Mutating an antibody against a Bacillales cation transporter

The target is a cation transporter from Bacillales, or possibly one domain of it: MITAKMIVQNMKTEQDKQKVDAVLHDVWGVRQVEADLTTKEVLISYNENAASLHDFEQAIIDCGYQLAPQAE

The starting antibody Fv, with its heavy and light chains each numbered sequentially, is: VH: QVQLQQSGAELAKPGASVNLSCKASGYTFTSHYMHWVKQRPGQGLEWIGYILAKYGFISYNQQFKDKATLTADKSSSTAYMQLSRLTYEDSSVYYCARLPIYGGGSPYALDVWGTGTTVTVSS VL: DVLMTQIPLSLPVSLGDQASISCRSSQNLQLSDGKSYLEWYLQKPGQSPKLLIYKVSNLASGVPDRFSGSGSGTDFTLKISRVEAEDLGVYYCFQRYFSPPTFGSGTKLEIK

Co-folded model of the target and the binder:
Amino acid sequence: MITAKMIVQNMKTEQDKQKVDAVLHDVWGVRQVEADLTTKEVLISYNENAASLHDFEQAIIDCGYQLAPQAE
Amino acid sequence: QVQLQQSGAELAKPGASVNLSCKASGYTFTSHYMHWVKQRPGQGLEWIGYILAKYGFISYNQQFKDKATLTADKSSSTAYMQLSRLTYEDSSVYYCARLPIYGGGSPYALDVWGTGTTVTVSS
Amino acid sequence: DVLMTQIPLSLPVSLGDQASISCRSSQNLQLSDGKSYLEWYLQKPGQSPKLLIYKVSNLASGVPDRFSGSGSGTDFTLKISRVEAEDLGVYYCFQRYFSPPTFGSGTKLEIK
Repeated sequence: MITAKMIVQNMKTEQDKQKVDAVLHDVWGVRQVEADLTTKEVLISYNENAASLHDFEQAIIDCGYQLAPQAE
Repeated sequence: QVQLQQSGAELAKPGASVNLSCKASGYTFTSHYMHWVKQRPGQGLEWIGYILAKYGFISYNQQFKDKATLTADKSSSTAYMQLSRLTYEDSSVYYCARLPIYGGGSPYALDVWGTGTTVTVSS
Repeated sequence: DVLMTQIPLSLPVSLGDQASISCRSSQNLQLSDGKSYLEWYLQKPGQSPKLLIYKVSNLASGVPDRFSGSGSGTDFTLKISRVEAEDLGVYYCFQRYFSPPTFGSGTKLEIK
């Protein structure tokens, strides 16, 4: 199990957070999703044998949100 | 066979409203976003918004936020767009197009488009 | 909004010619793996748009291999190695990385 962090730049409202949370949970292998509207941070815990970070990035882009350039 | 069948042409007067439909068949309706796109005569394409019926999520282009209202009926696999307070600038062809939810087995793009509905606003 | 500029606006060709269409975005469309959410659509006269290419270079199902897509960041190209009559119409690039998603102005591929 791996934990990763993404920055979702245009996640501004509770509705945005709910959307992001829902679409990330559709990705096979996800365990936990924690989103913070203040920091724009989204933490995911997932089974690395079932999914990769790219799968979660794809889900966010598809529902209309923008990711910050990848950081360490 | 995947199809998006759109409702027939609409003739309306300025100030009126119209309701356009997009009926999906050949796939699971809730496995895809439904996007809506406007094309003015002889012009390019403008994105209006989407609805994701699985959760009732809706996103609008800010330009259309007070013009278009998106709804969906899961039981009939139909997405709807209401255009309100029509003006001559709303005369266009309107398309629906689907986008799969992640892992849906389709290309990650608008892979199937509806037949289009022509709306003509005339006094 | 991200502006998508297509060049040329009109591209007259003879059948069998190679064609090249450019799309430039006002913002960098690069995703974490170096890929971009840039798509190409063809709209034939009187028809709905049809997906040709997604994520810059992936051909949609049923699209002939004479079509290819390339580019990264802000500059993208669609190429047709040998134009056929069924390829005529208006080509649109499309970005979904920034909200709102935006289309290019279109390039009309037509016979000389």

All structures and binding effects here are computed, and only experiments could confirm them.

What happens if heavy tyrosine 33 goes to aspartate and light leucine 31 to glutamate? The pair is predicted to destabilize the complex severely, leaving no reliable pose. In the parent sequence, heavy Tyr33 rests against target Asp62 and Cys63, while light Leu31 makes no lasting contact. Replacing a ring with a negative charge beside target Asp62 is a plausible cause, though this step cannot separate the mutations. Both are dropped.

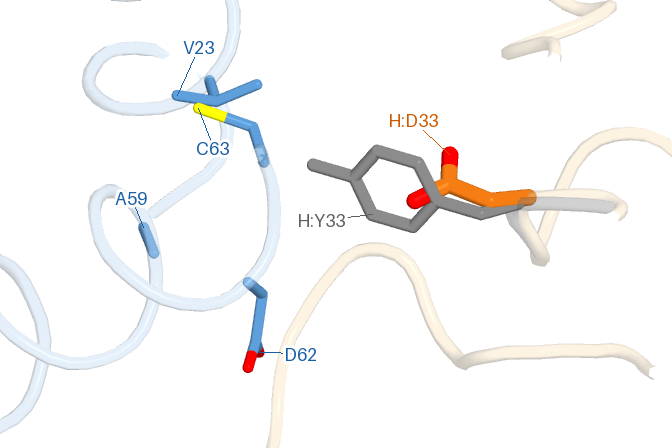
Heavy tyrosine 33 to aspartate is laid onto the earlier pose near target Val23, Ala59, Asp62 and Cys63, with the old side chain gray, the new one orange and the target blue. Only one of the repeated predictions is pictured each time, with dashes for its possible hydrogen bonds; the text goes by what most predictions agree on, which may be fewer bonds.

How does the antibody respond to changing heavy tyrosine 55 to tryptophan? It is predicted to bind more weakly, so tyrosine stays. Heavy Tyr55 lies against target Ala22 and Asp26 and hydrogen-bonds to that aspartate. Tryptophan reaches target Val23 as well but loses the bond, and light Tyr97 loses its own to the backbone of target Leu67. The hydroxyl seems worth more here than a larger ring.

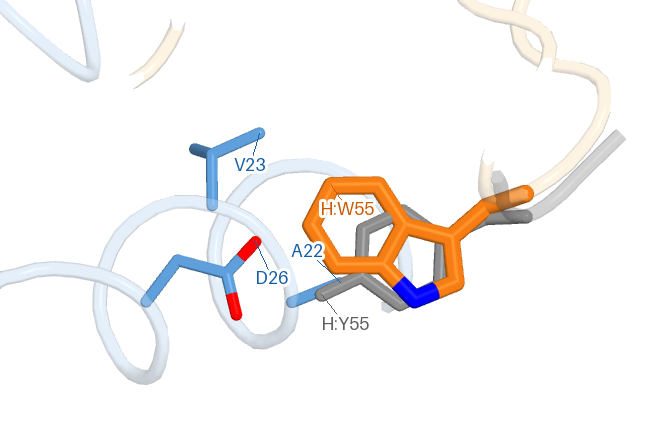
Heavy tyrosine 55 to tryptophan is shown with target Ala22, Val23 and Asp26.

What about heavy tyrosine 108 to arginine? This mutation is predicted to stabilize the complex and joins the parent sequence. Arginine keeps the tyrosine's contact with target Gln58 and adds a salt bridge to target Asp62. A long, positive side chain suits this acidic helix, apparently enough to outweigh losing heavy Tyr102's packing against target Asp55 and light Tyr97's bond to the target backbone.

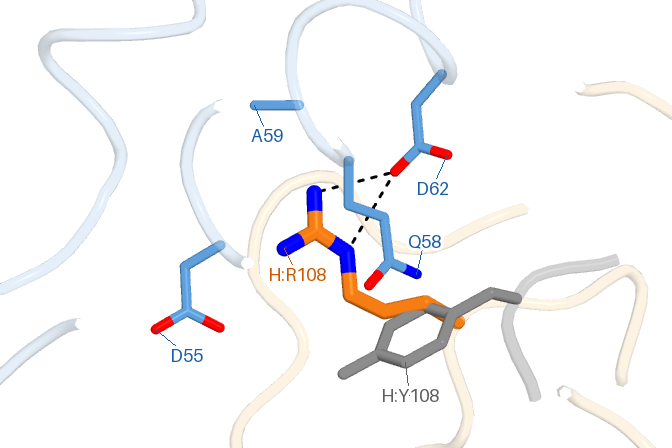
Heavy tyrosine 108 to arginine is shown with target Asp55, Gln58, Ala59 and Asp62.

What follows from mutating heavy leucine 99 to phenylalanine? Weaker binding is predicted, and leucine is retained. Either side chain touches target Asp62, so the ring finds no new partner. Light Tyr97 regains its backbone bond, but heavy Ile101 loses contact with target Asp26, suggesting that the extra bulk disturbs the heavy CDR3 loop.

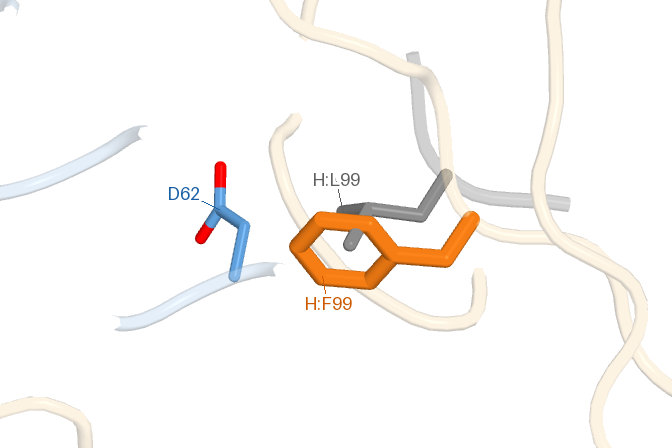
Heavy leucine 99 to phenylalanine is shown with target Asp62.

What is the effect of light arginine 96 to aspartate? The variant is predicted to bind far more weakly, with no dependable placement on the target. Light Arg96 forms a salt bridge with target Asp62, and reversing its charge probably turns that attraction into repulsion. The parent sequence keeps arginine.

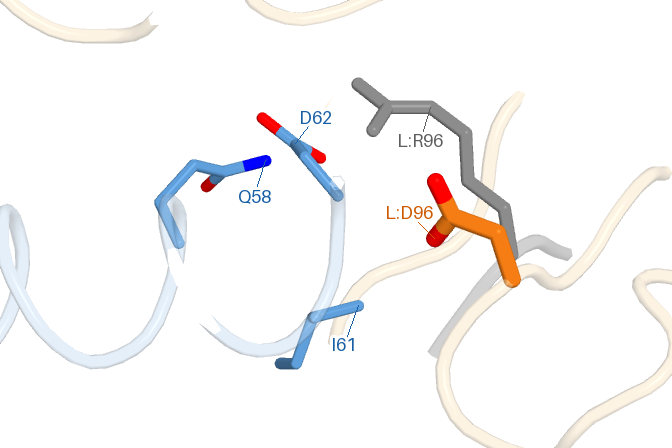
Light arginine 96 to aspartate is shown with target Gln58, Ile61 and Asp62.

How does heavy phenylalanine 57 to leucine fare? It is predicted to destabilize the complex greatly and is discarded. The ring of heavy Phe57 lies against target Lys19 and Ala22, whereas the leucine variant has no credible pose. Both residues are hydrophobic, so this helix surface likely needs the reach or flat face of the ring.

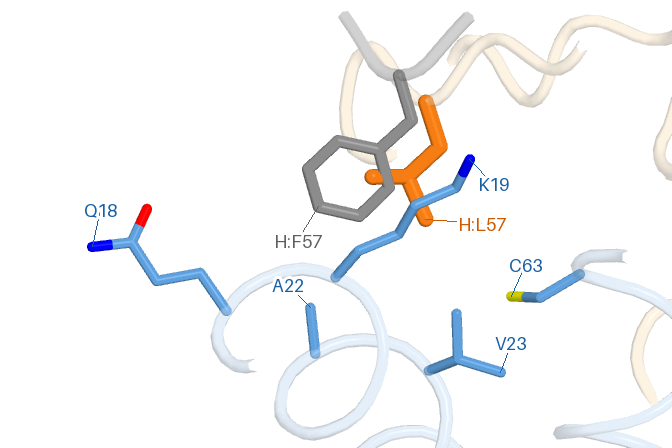
Heavy phenylalanine 57 to leucine is shown with target Gln18, Lys19, Ala22, Val23 and Cys63.

Suppose heavy tyrosine 50 goes to phenylalanine and heavy leucine 52 to glutamine: what then? Predicted binding is much weaker, no clear pose emerges, and neither mutation is kept. Heavy Tyr50 touches target Cys63 and hydrogen-bonds to its backbone, which phenylalanine cannot do without a hydroxyl. Heavy Leu52 only grazes target Val23, but glutamine would bring a polar group to that nonpolar spot. Either change could be responsible.

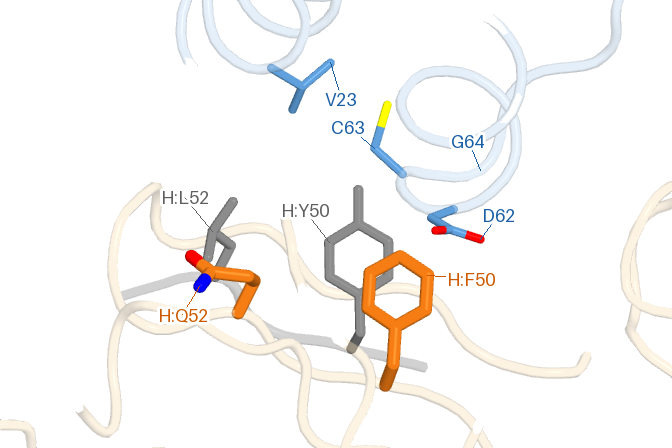
Heavy tyrosine 50 to phenylalanine and heavy leucine 52 to glutamine are shown with target Val23, Asp62, Cys63 and Gly64.

What comes of pairing light aspartate 33 to tyrosine with light lysine 35 to glutamate? Together they are predicted to stabilize the complex, and both enter the parent sequence. Light Asp33 touches and hydrogen-bonds to target His54. Tyrosine spreads across target Met6, Leu53, His54, Glu57 and Gln70, hydrogen-bonding to the last. Light Glu35 brushes target His54 and Glu57, where lysine had no stable contact.

Elsewhere, light Tyr97 recovers its bond to the backbone of target Leu67, while light Lys55 loses one to target His54. The ring's wider coverage is an appealing explanation, but the step does not isolate it.

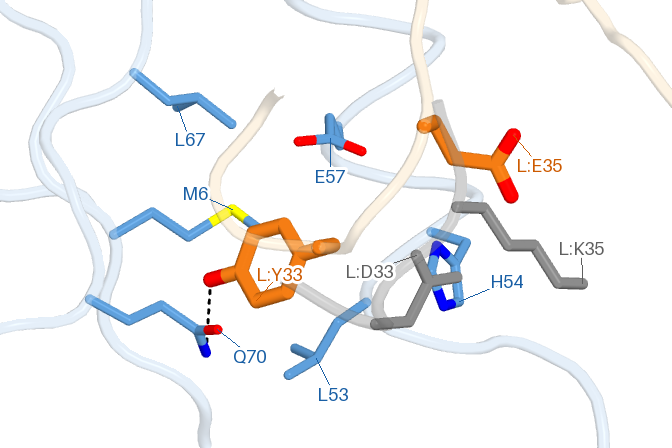
Light aspartate 33 to tyrosine and light lysine 35 to glutamate are shown with target Met6, Leu53, His54, Glu57, Leu67 and Gln70.

What if heavy leucine 99 and light tyrosine 33 both go to serine? This variant is predicted to bind much more weakly and is set aside. Heavy Ser99 no longer holds contact with target Asp62, and light Ser33 merely skims target Glu57. Light Tyr37 and Lys55 gain hydrogen bonds to target His54, although the lysine loses its bond to target Gln58. The new bonds seem unable to make up for the surface that the small side chains leave uncovered.

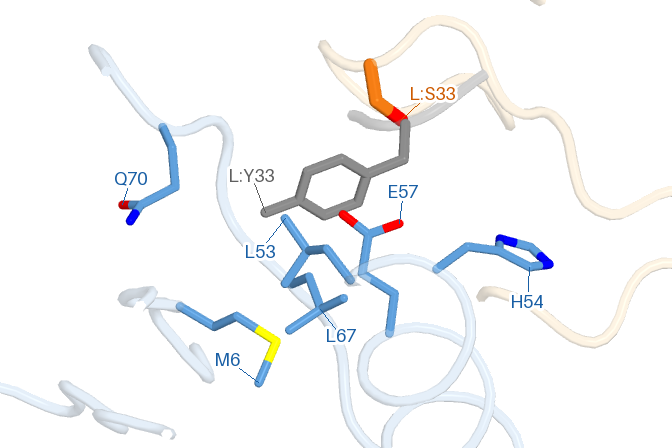
Light tyrosine 33 to serine is shown with target Met6, Leu53, His54, Glu57, Leu67 and Gln70.

How does the complex take heavy tyrosine 102 to arginine together with heavy arginine 108 to tyrosine? Predicted binding is essentially unchanged, so the parent sequence stands. Heavy position 102 trades packing against target Val27 for glancing contacts with target Asp26, Trp28 and Gln58. Heavy position 108 touches target Gln58 with either residue. The swap preserves the loop's net charge, which may be why it matters so little.

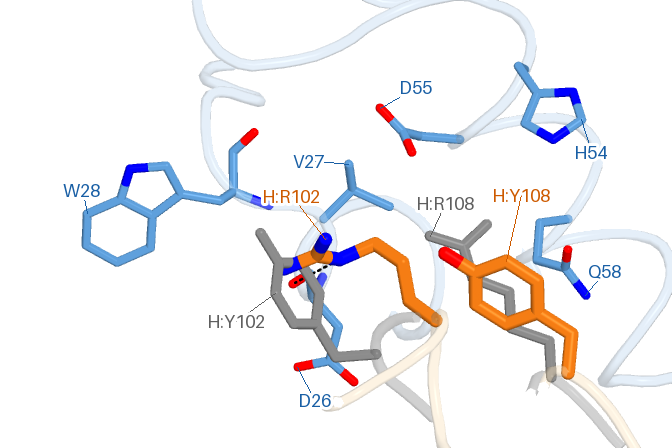
Heavy tyrosine 102 to arginine and heavy arginine 108 to tyrosine are shown with target Asp26, Val27, Trp28, His54, Asp55 and Gln58.

What does heavy tyrosine 55 to asparagine do? It is predicted to destabilize the complex sharply, and tyrosine remains. Asparagine hardly reaches target Ala22 and loses both the packing and the hydrogen bond at target Asp26. Heavy Tyr33 also loses a bond to the backbone of target Cys63. With the tryptophan result, this suggests that the site needs both a ring and a well-placed donor at its tip.

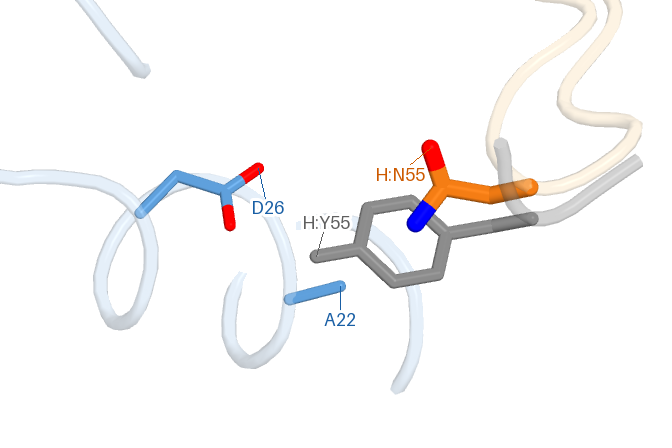
Heavy tyrosine 55 to asparagine is shown with target Ala22 and Asp26.

Where does light tyrosine 37 to arginine lead? Far weaker binding is predicted, and the mutation is dropped. Light Tyr37 sits against target Gln58 and Ile61. Arginine keeps the glutamine contact and forms a salt bridge with target Asp62, but leaves the isoleucine. Light Glu35 takes up a hydrogen bond to target Gln58 as light Lys55 loses one, and light Tyr33 slips off target Met6 and Leu53. The salt bridge apparently fails to repay this disruption.

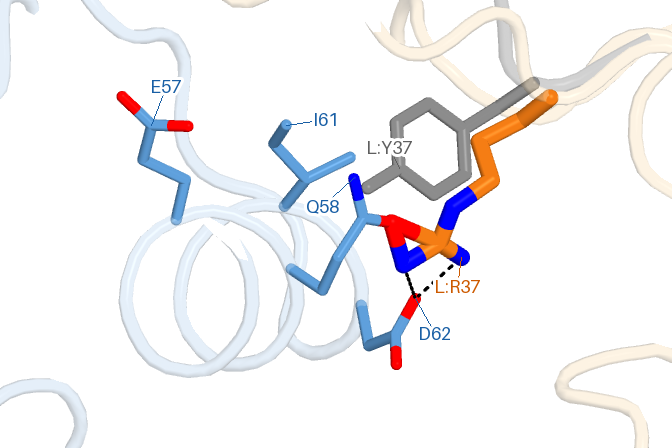
Light tyrosine 37 to arginine is shown with target Glu57, Gln58, Ile61 and Asp62.

What results from heavy tyrosine 33 to phenylalanine combined with light tyrosine 33 to leucine? The combination is predicted to destabilize the complex, so both tyrosines stay. Heavy Phe33 still touches target Asp62 and Cys63 but lacks the bond to the cysteine's backbone. Light Leu33 retains target His54 and Glu57 while giving up Met6, Leu53 and Gln70, though light Leu31 gains contact with target Ile61. Each mutation removes a hydrogen-bonding hydroxyl, and either could contribute.

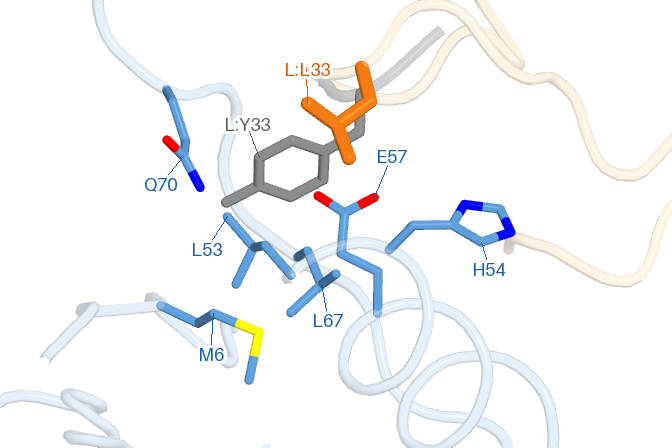
Light tyrosine 33 to leucine is shown with target Met6, Leu53, His54, Glu57, Leu67 and Gln70.

What happens with heavy arginine 108 to tyrosine on its own? The antibody is predicted to bind more weakly, and arginine is kept. Both residues touch target Gln58, and the arginine's salt bridge is not evident in this parent's model, so contacts alone do not explain the difference. General attraction to the acidic target may. The comparison also suggests that arginine at heavy position 102 compensates for this loss in the earlier swap.

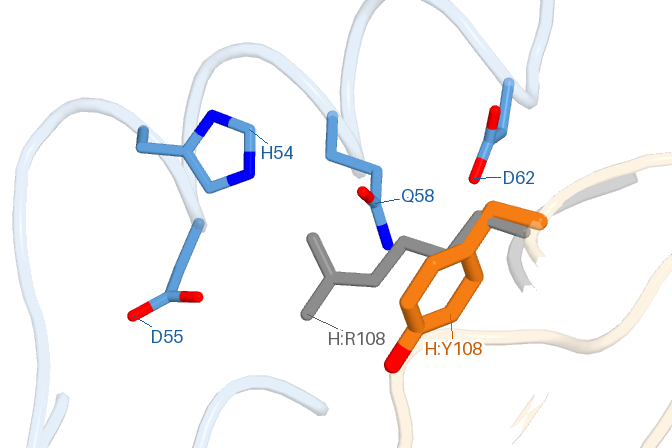
Heavy arginine 108 to tyrosine is shown with target His54, Asp55, Gln58 and Asp62.

How do heavy phenylalanine 57 to leucine and light phenylalanine 98 to glutamine behave together? They are predicted to destabilize the complex heavily, yielding no trustworthy pose, and are not carried forward. The heavy ring normally covers target Lys19 and Ala22, and the light ring meets target Gln66. Since the heavy mutation has a similar effect alone, this step says little about the light one.

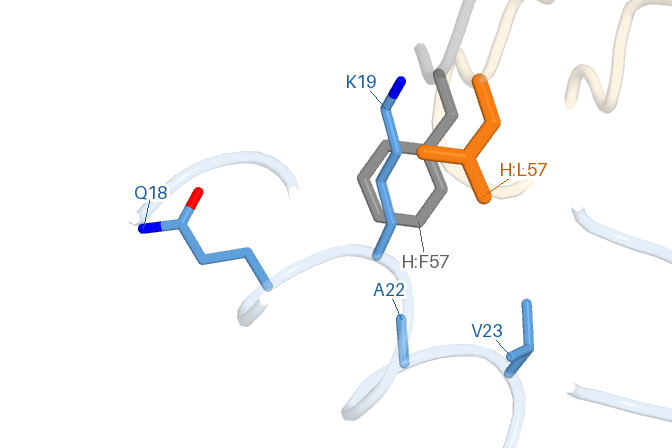
Heavy phenylalanine 57 to leucine is shown with target Gln18, Lys19, Ala22 and Val23.

What about light tyrosine 37 to lysine? Binding is predicted to weaken, though less than with arginine, and tyrosine is retained. Lysine touches target Ile61 and forms a salt bridge with target Asp62, but loses target Gln58, as does the hydrogen bond from light Lys55. Neither basic residue reproduces the ring's packing, and both may crowd a region where light Arg96 and heavy Arg108 already supply positive charge.

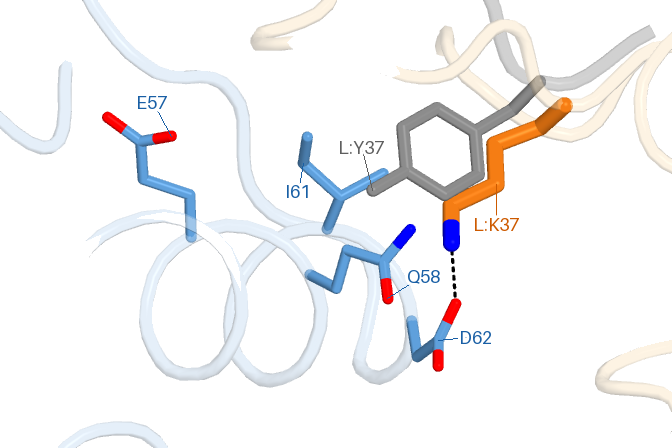
Light tyrosine 37 to lysine is shown with target Glu57, Gln58, Ile61 and Asp62.

What is the outcome of heavy glycine 103 to lysine with light tyrosine 97 to phenylalanine? This variant is predicted to bind far more tightly and becomes the parent sequence. Where glycine has no consistent contact, heavy Lys103 lies against target Asp55 and forms a salt bridge with it. Light Phe97 stays on target Ile61 but gives up the bond to the backbone of target Leu67, a residue that light Leu31 now touches. Light Tyr33 withdraws from target Met6, Leu53 and Glu57. The new charge pair is a plausible source of the gain, but neither mutation is tested alone.

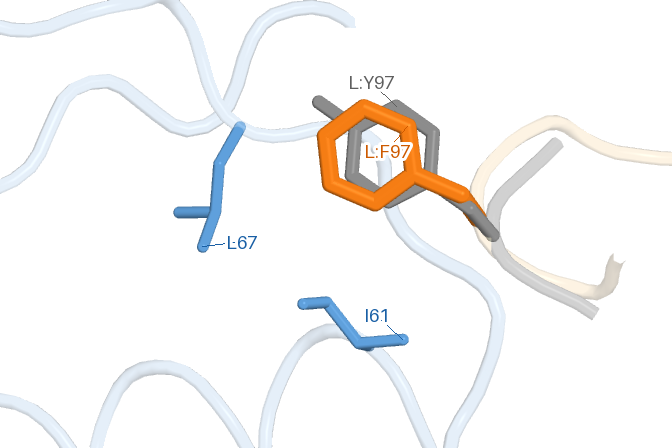
Light tyrosine 97 to phenylalanine is shown with target Ile61 and Leu67.

This design is the best overall, with a confidently modelled interface and much tighter predicted binding than the starting antibody. It carries heavy Lys103 and Arg108 and light Tyr33, Glu35 and Phe97: VH: QVQLQQSGAELAKPGASVNLSCKASGYTFTSHYMHWVKQRPGQGLEWIGYILAKYGFISYNQQFKDKATLTADKSSSTAYMQLSRLTYEDSSVYYCARLPIYKGGSPRALDVWGTGTTVTVSS VL: DVLMTQIPLSLPVSLGDQASISCRSSQNLQLSYGESYLEWYLQKPGQSPKLLIYKVSNLASGVPDRFSGSGSGTDFTLKISRVEAEDLGVYYCFQRFFSPPTFGSGTKLEIK

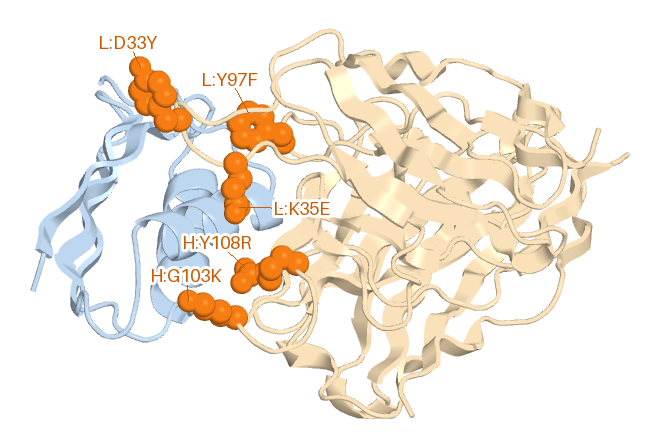
The whole final complex is shown with the target pale blue, the antibody pale orange and the side chains that differ from the start as orange spheres.

The predictions favor a binder that meets this target's aspartates with positive charge: light Arg96 and heavy Arg108 at target Asp62, heavy Lys103 at target Asp55, and heavy Lys54 at target Asp26. They also favor well-fitted rings, with heavy Phe57 over target Lys19 and Ala22, heavy Tyr55 bonding to target Asp26, and light Tyr37 and Phe97 against target Ile61. Heavy Tyr33 and Tyr50 offer hydroxyls to the backbone of target Cys63, though their importance rests on paired mutations. Light Tyr33 features in the better designs, but its contacts do not persist in the final model.

The predictions argue against acidic residues facing target Asp62, smaller side chains at heavy positions 55 and 57, and extra bulk at heavy positions 55 and 99. They also discourage trading the ring at light position 37 for a salt bridge: added positive charge appears most useful where it leaves the position's existing packing intact.